Side-chain replacements in a nanobody designed against a DUF4943 domain-containing protein

Target, a DUF4943 domain-containing protein: MKRFVTLCLFGLLCIFSNAQTPRSIDVPLLETDQEKENYLKQLVKNKRNLIGQPASEVYKALKADGFPIRHMSTSTVGPWSQPDGIEYMTGVICFDKTIKEIEATNIAFLVTIELGLWVNDVDFWQNLPKHNWMEYIQKRTGNDIIQDISYVKMRLH

Starting nanobody, numbered sequentially along the chain: QVQLVESGGGLVQPGGSLRLSCAASGISIRFARVGWYRQAPGKQRELVARSRALAGANYADSVKGRFTISRDNDKSTVYLQMNSLKPEDTAVYYCNIYYWDDDSNRLEDSWGQGTQVTVSS

The two are predicted to dock like this:
Amino acid sequence: MKRFVTLCLFGLLCIFSNAQTPRSIDVPLLETDQEKENYLKQLVKNKRNLIGQPASEVYKALKADGFPIRHMSTSTVGPWSQPDGIEYMTGVICFDKTIKEIEATNIAFLVTIELGLWVNDVDFWQNLPKHNWMEYIQKRTGNDIIQDISYVKMRLH
Amino acid sequence: QVQLVESGGGLVQPGGSLRLSCAASGISIRFARVGWYRQAPGKQRELVARSRALAGANYADSVKGRFTISRDNDKSTVYLQMNSLKPEDTAVYYCNIYYWDDDSNRLEDSWGQGTQVTVSS
Repeated sequence: MKRFVTLCLFGLLCIFSNAQTPRSIDVPLLETDQEKENYLKQLVKNKRNLIGQPASEVYKALKADGFPIRHMSTSTVGPWSQPDGIEYMTGVICFDKTIKEIEATNIAFLVTIELGLWVNDVDFWQNLPKHNWMEYIQKRTGNDIIQDISYVKMRLH
Repeated sequence: QVQLVESGGGLVQPGGSLRLSCAASGISIRFARVGWYRQAPGKQRELVARSRALAGANYADSVKGRFTISRDNDKSTVYLQMNSLKPEDTAVYYCNIYYWDDDSNRLEDSWGQGTQVTVSS
């Protein structure tokens, strides 16, 4: 797509350039802990708009909103709490910080996305790529339907 | 293909009101960040109002309390209600959508062509 920048100098000559439309210069910024917490409080307040949607839509929306996903893990239940003795994956947890960053700041925000019950797939975890492993988790879980969403403000201590 | 079409601009007296609309096609705005920007002659384009995909809205200090961004996701339409208009609000107003594009595997933006707002007595 060719870009045109319309440089309009009213009272002066309007000059067209080869830029089609101006790009957004406003980078999505959720930089402070307070901004992140305010965002997540509103997200959870409106969670009925997310329940029943595929997880992939939430991952894309978090990225577009500038909420950082810098670490991920899963939530599980069992094996001992389940009558069949099987461990199930129940969802994913998205962290705003890496473990190293949490150690430095003592605070992380965790977005907990409940996706249902699946037998915990040990082969999946053993075969995660060393690079882009979070993208692989997001693709694997992307078609799973959101059952609930919440957040936790975690302190290391 | 994503297309954005703004409407609702025009000439208005100081203190008046306008409501801008932006119709989006080729994408769902439900999970996209949407916003309004403006560019006055001889000035850089500036953010006026932004509505995040999942939660939150932001406003430029110069319009806070006077302008309200809203959206109707079912109609794929973004609005900007502008009240208590001042001559300083004269500009071309642009609708913007910022989204994750699966084909390019990255964040992309799209812009409308703009609608002129002129505040003059």

Every structure, gain, loss and neutral result described here was estimated by computation, and none was measured.

1. The first trial made L107F in the binder's CDR3, where the leucine had rested against K63 and A64 on a target helix. The modelled interface improved, and this design became the running best. The phenylalanine touched the same residues. Elsewhere, binder R33 gained a hydrogen bond to the target's A64 backbone, binder Y98 reached A64, and binder D109 gained a hydrogen bond to target S24, while binder W100 left K63. The benefit may have come from these neighbouring adjustments more than from the ring itself.

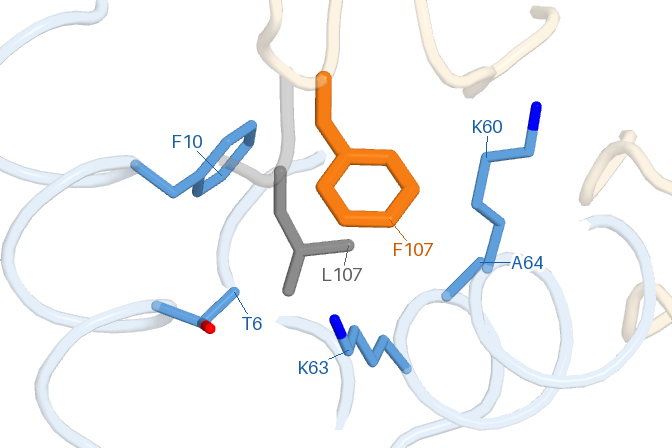
L107F, with the old side chain in gray, the new one in orange and target residues, including K60, K63 and A64, in blue. Only one of the repeated predictions is pictured each time, with dashes for its possible hydrogen bonds; a bond that most other predictions lack is treated as absent in the text.

2. L54I altered a CDR2 leucine that lay against target L43, A61 and L62 and hydrogen-bonded through its backbone to target D65. The variant ranked about level with the running best and was not kept. Isoleucine preserved these contacts and added target L50, suggesting that this hydrophobic patch accepted either aliphatic shape.

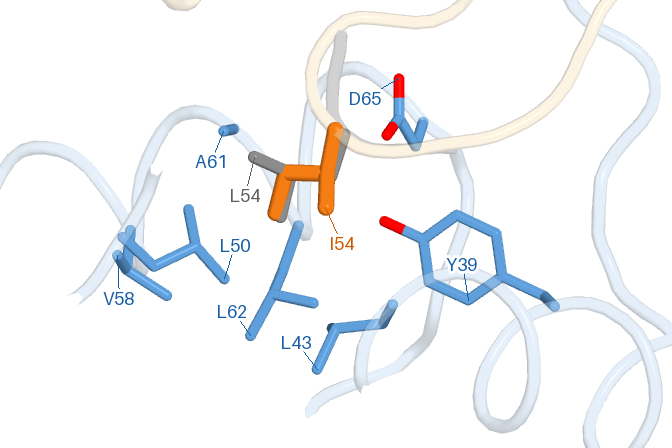
L54I among target residues L43, L50, A61, L62 and D65.

3. In CDR1, F31S replaced a ring that had touched target L50, Q53 and E57. The design ranked higher and became the running best. Serine hydrogen-bonded to E57 and lay against target K60 and A61, while binder R30 and L54 took up the contacts with Q53 and L50, respectively. A small hydroxyl group probably suited the charged face of this helix better than a bulky ring.

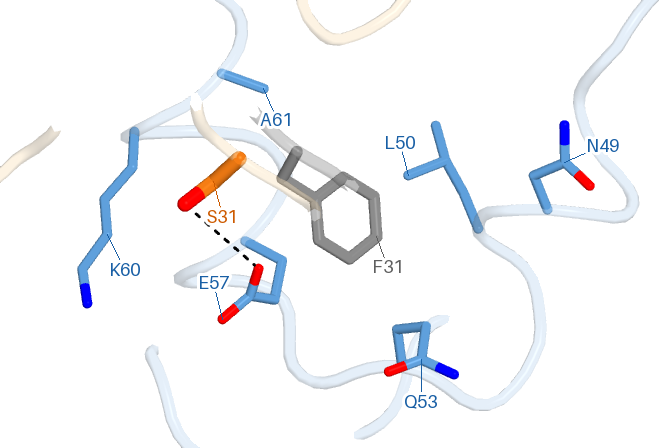
F31S beside target L50, Q53, E57, K60 and A61.

4. R52F exchanged a CDR2 arginine that had hydrogen-bonded to the target backbone at P28 and D65 and leaned on L30, Y39 and D65. The result was a predicted gain, and the replacement was carried forward. Phenylalanine sat against target L29, Y39 and D65. Binder R33 also reached L29 and hydrogen-bonded to target S24, and binder S31 added a bond to the target's E57 backbone. Nonpolar packing against leucine and tyrosine, together with these adjustments, apparently outweighed the lost hydrogen bonds.

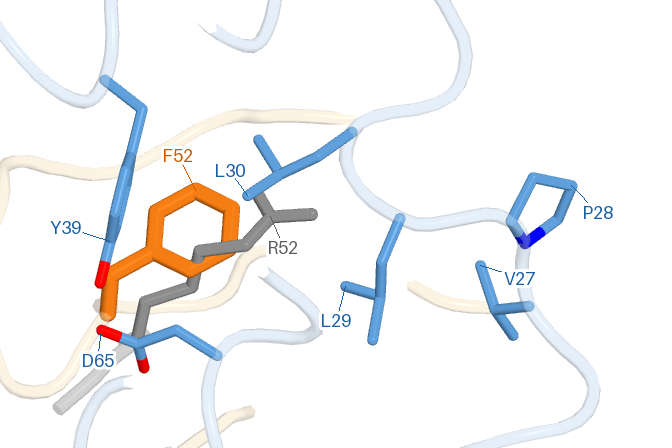
R52F with target P28, L29, L30, Y39 and D65.

5. N105G removed a CDR3 side chain that had no lasting contact with the target. The ranking was essentially unchanged, so the running best stood. Glycine made no contact either, and the loss of framework contacts from binder Y37 to target V27 and from binder W111 to target S24 carried no evident cost.

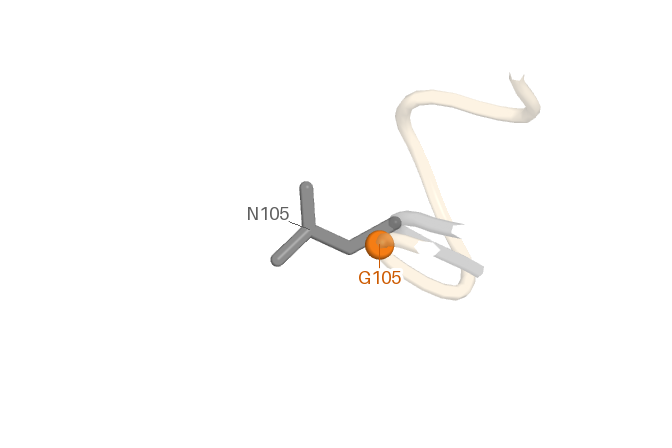
N105G, with no target residue near enough to be drawn.

6. S104R placed a long, positively charged side chain at a CDR3 position where serine had not engaged the target. The predicted effect was neutral, and the replacement was set aside. Arginine likewise found no steady partner, which probably explained the result.

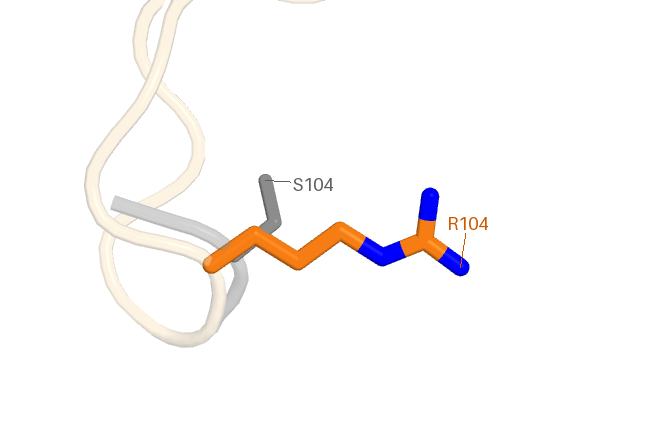
S104R, with no target residue within drawing range.

7. V34L enlarged a CDR1 residue that lay outside the interface. The modelled interface neither improved nor deteriorated, and valine was retained. Leucine also stayed clear of the target, so its extra carbon presumably had nothing to add there.

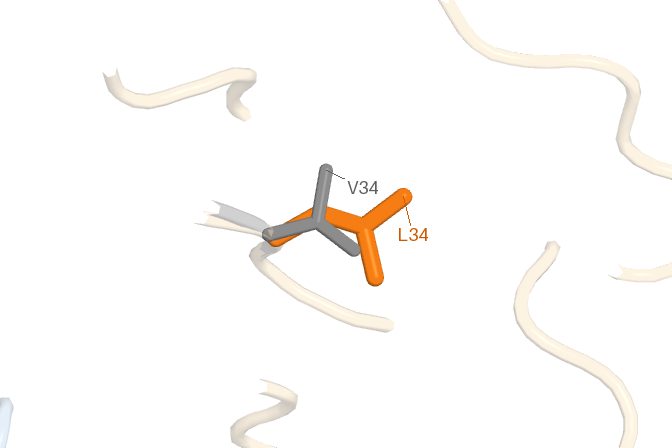
V34L, shown without target residues because none lay close by.

8. This trial combined S31I/R50S/L54F/Y98R across all three CDRs. Binder S31 had hydrogen-bonded to target E57, and binder R50 had bonded to the target's P28 backbone and touched L29. Binder L54 had occupied the target patch of L43, L50, A61 and L62, and binder Y98 had rested on target I25 and A64. The design ranked lower and was discarded. The nanobody shifted on the target, and its F54 met target N46, N49, L50 and A61, giving up L43, L62 and the backbone bond to D65. Binder I31 lost the hydrogen bonds to E57, S50 only grazed target L29, and R33 lost its bonds to target S24 and A64. New salt bridges, from binder R98 to target D26 and binder R30 to target E57, did not compensate. The ring at 54 may have been too large for its patch, but no single replacement could be blamed.

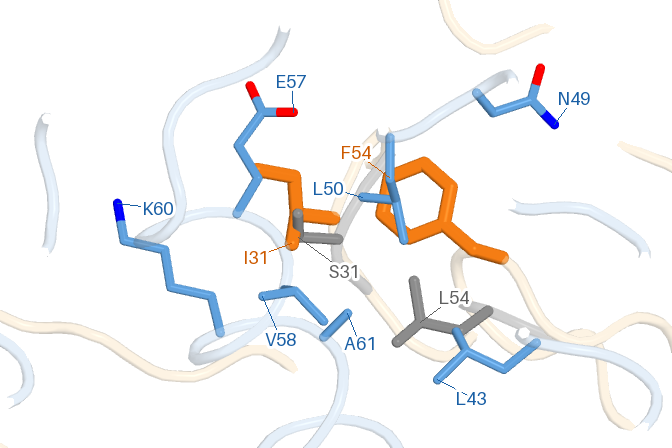
L54F and S31I near target L43, N49, L50, E57, K60 and A61.

9. L54I was tried again, now that the binder's leucine touched target L50 as well as L43, A61 and L62. It brought no clear predicted gain or loss, and leucine stayed. Isoleucine kept the backbone bond to target D65 and traded L50 for Y39, again suggesting that an aliphatic side chain of this size was sufficient.

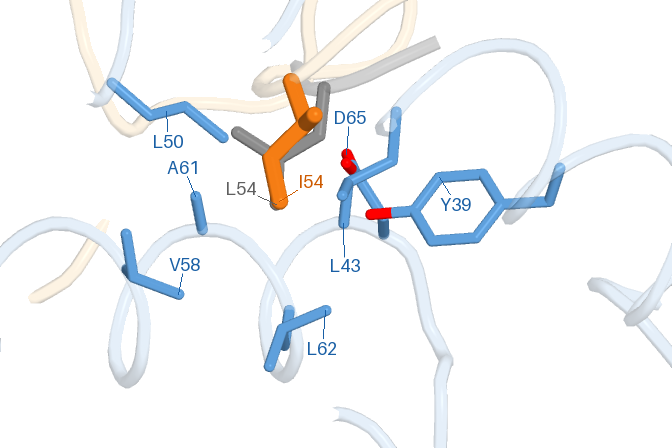
L54I against target Y39, L43, L50, A61, L62 and D65.

10. S28T/N58T/S104R/F107L changed three binder residues without steady target contacts, one in each CDR, and reverted F107, which had lain against target K60, K63 and A64. The modelled interface improved, and all four replacements entered the running best. Binder T28, T58 and R104 remained unengaged, and L107 only brushed K63 and A64. Elsewhere, binder R33 gave up its bond to target S24 and formed a salt bridge with target D26, which binder Y98 also reached, and binder S31 regained target K60. The new charge pairing may have contributed, but contacts at the replaced positions did not explain the gain. S104R alone had been neutral, and a ring at 107 was evidently dispensable in this combination.

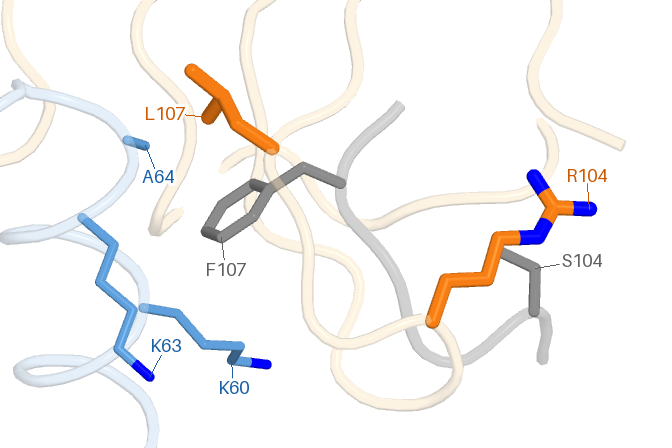
F107L and S104R, with target K60, K63 and A64.

11. N105G was repeated on the new running best, in which the binder's asparagine lightly touched target E135. The design ranked about the same and was not adopted. Glycine lost that marginal contact, which had presumably contributed little.

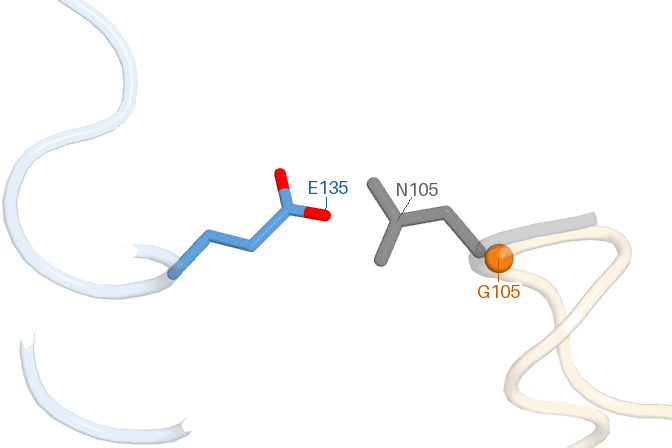
N105G next to target E135.

12. S31Y/A32G/R50K/D109L came next. Binder S31 had hydrogen-bonded to the side chain and backbone of target E57 and touched K60 and A61. Binder A32 had grazed target A64, binder R50 had rested on target L29, and binder D109 had no steady partner. The predicted loss was large, and the running best was retained. Tyrosine hydrogen-bonded to target Q53 instead of E57, although it still touched E57 and A61. Binder G32 barely reached A64, and K50 and L109 made no lasting contact. Binder R33 lost its bond to the A64 backbone, while binder D102 gained a salt bridge with target K60. As in trial 8, disruption of the binder's S31, R50 and R33 contacts was a plausible cause, though the replacements were not tested separately.

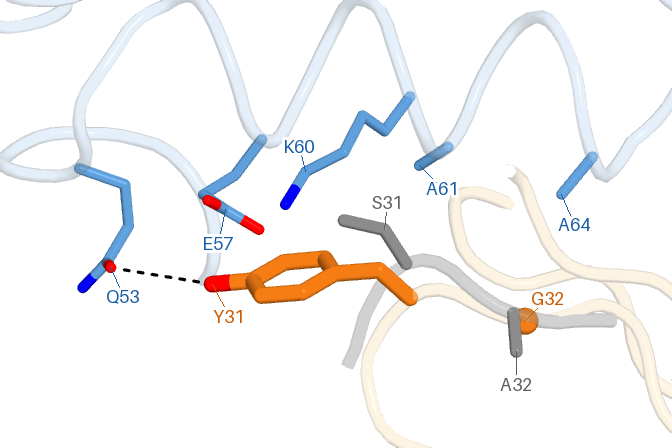
S31Y and A32G beside target Q53, E57, K60, A61 and A64.

13. A32S added a hydroxyl group to the CDR1 alanine that just reached target A64. It was expected neither to help nor to hurt, and was not kept. Serine made the same glancing contact, so its hydroxyl apparently found no use at the interface.

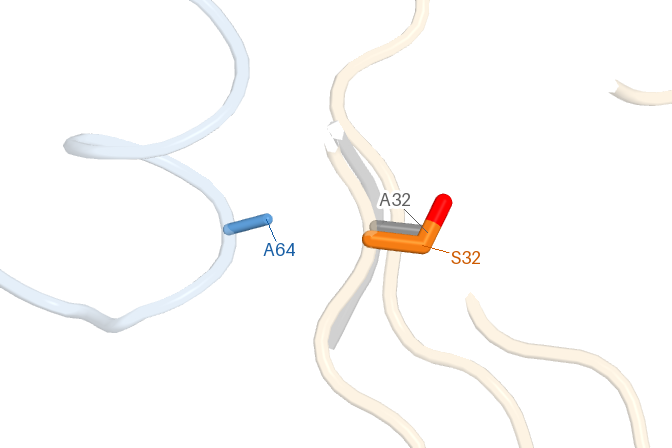
A32S near target A64.

14. Y99A removed a CDR3 ring at a position in only faint contact with target A64. The ranking held steady, leaving the running best in place. Alanine kept the faint contact. Binder R33 lost its salt bridge with target D26, while binder D102 formed one with target K60, and binder Y98 and L107 settled against target A64 and K63, respectively. These changes may have offset one another.

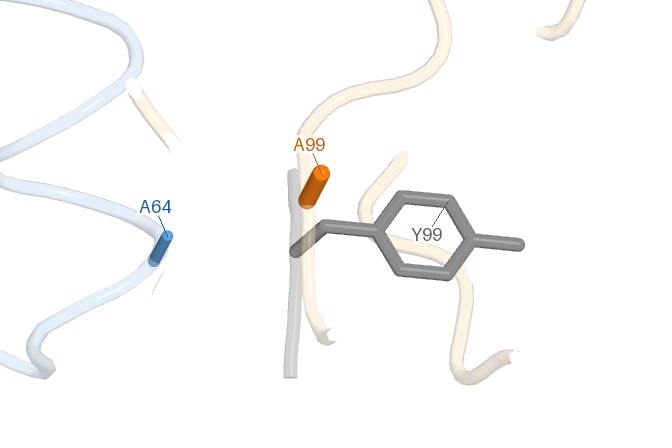
Y99A alongside target A64.

15. V34L was retested in CDR1, where the valine still had no steady target contact. The predicted effect was again neutral, and the replacement was dropped. Leucine remained outside the interface, consistent with its earlier lack of effect.

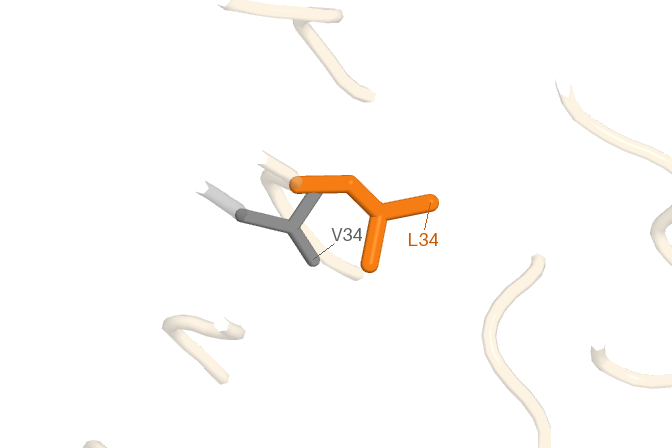
V34L in close-up, with no target residue near enough to appear.

The best design overall came from trial 10. It carried S28T/F31S/R52F/N58T/S104R, ranked far higher than the starting nanobody and had a confidently predicted interface.

Final nanobody: QVQLVESGGGLVQPGGSLRLSCAASGITIRSARVGWYRQAPGKQRELVARSFALAGATYADSVKGRFTISRDNDKSTVYLQMNSLKPEDTAVYYCNIYYWDDDRNRLEDSWGQGTQVTVSS

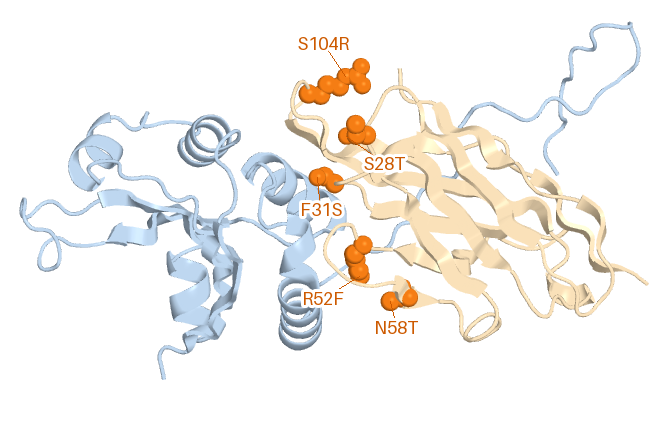
The whole final complex, with the target in pale blue, the binder in pale orange and side chains that differ from the start as orange spheres.

Overall, the predictions favored a binder whose CDR1 and CDR2 gripped the target helix spanning E57 to D65 and the hydrophobic surface beside it. The clearest preferences were for a small hydrogen-bonding serine at binder position 31, facing target E57, and for phenylalanine over arginine at 52, against target L29 and Y39. Position 54 suited leucine or isoleucine in the patch around target L43, A61 and L62, with the backbone of 53 and 54 bonded to target D65. In supporting roles, binder R33 linked target D26 to the A64 backbone, binder R50 covered target L29, binder Y98 met D26, and binder W100 lay against target K60 and K63. Single replacements at binder positions 32, 34, 99, 104 and 105 made little predicted difference. The predictions disfavored combinations that put a larger side chain at 31 and replaced R50, with or without a ring at 54, even when new salt bridges appeared elsewhere.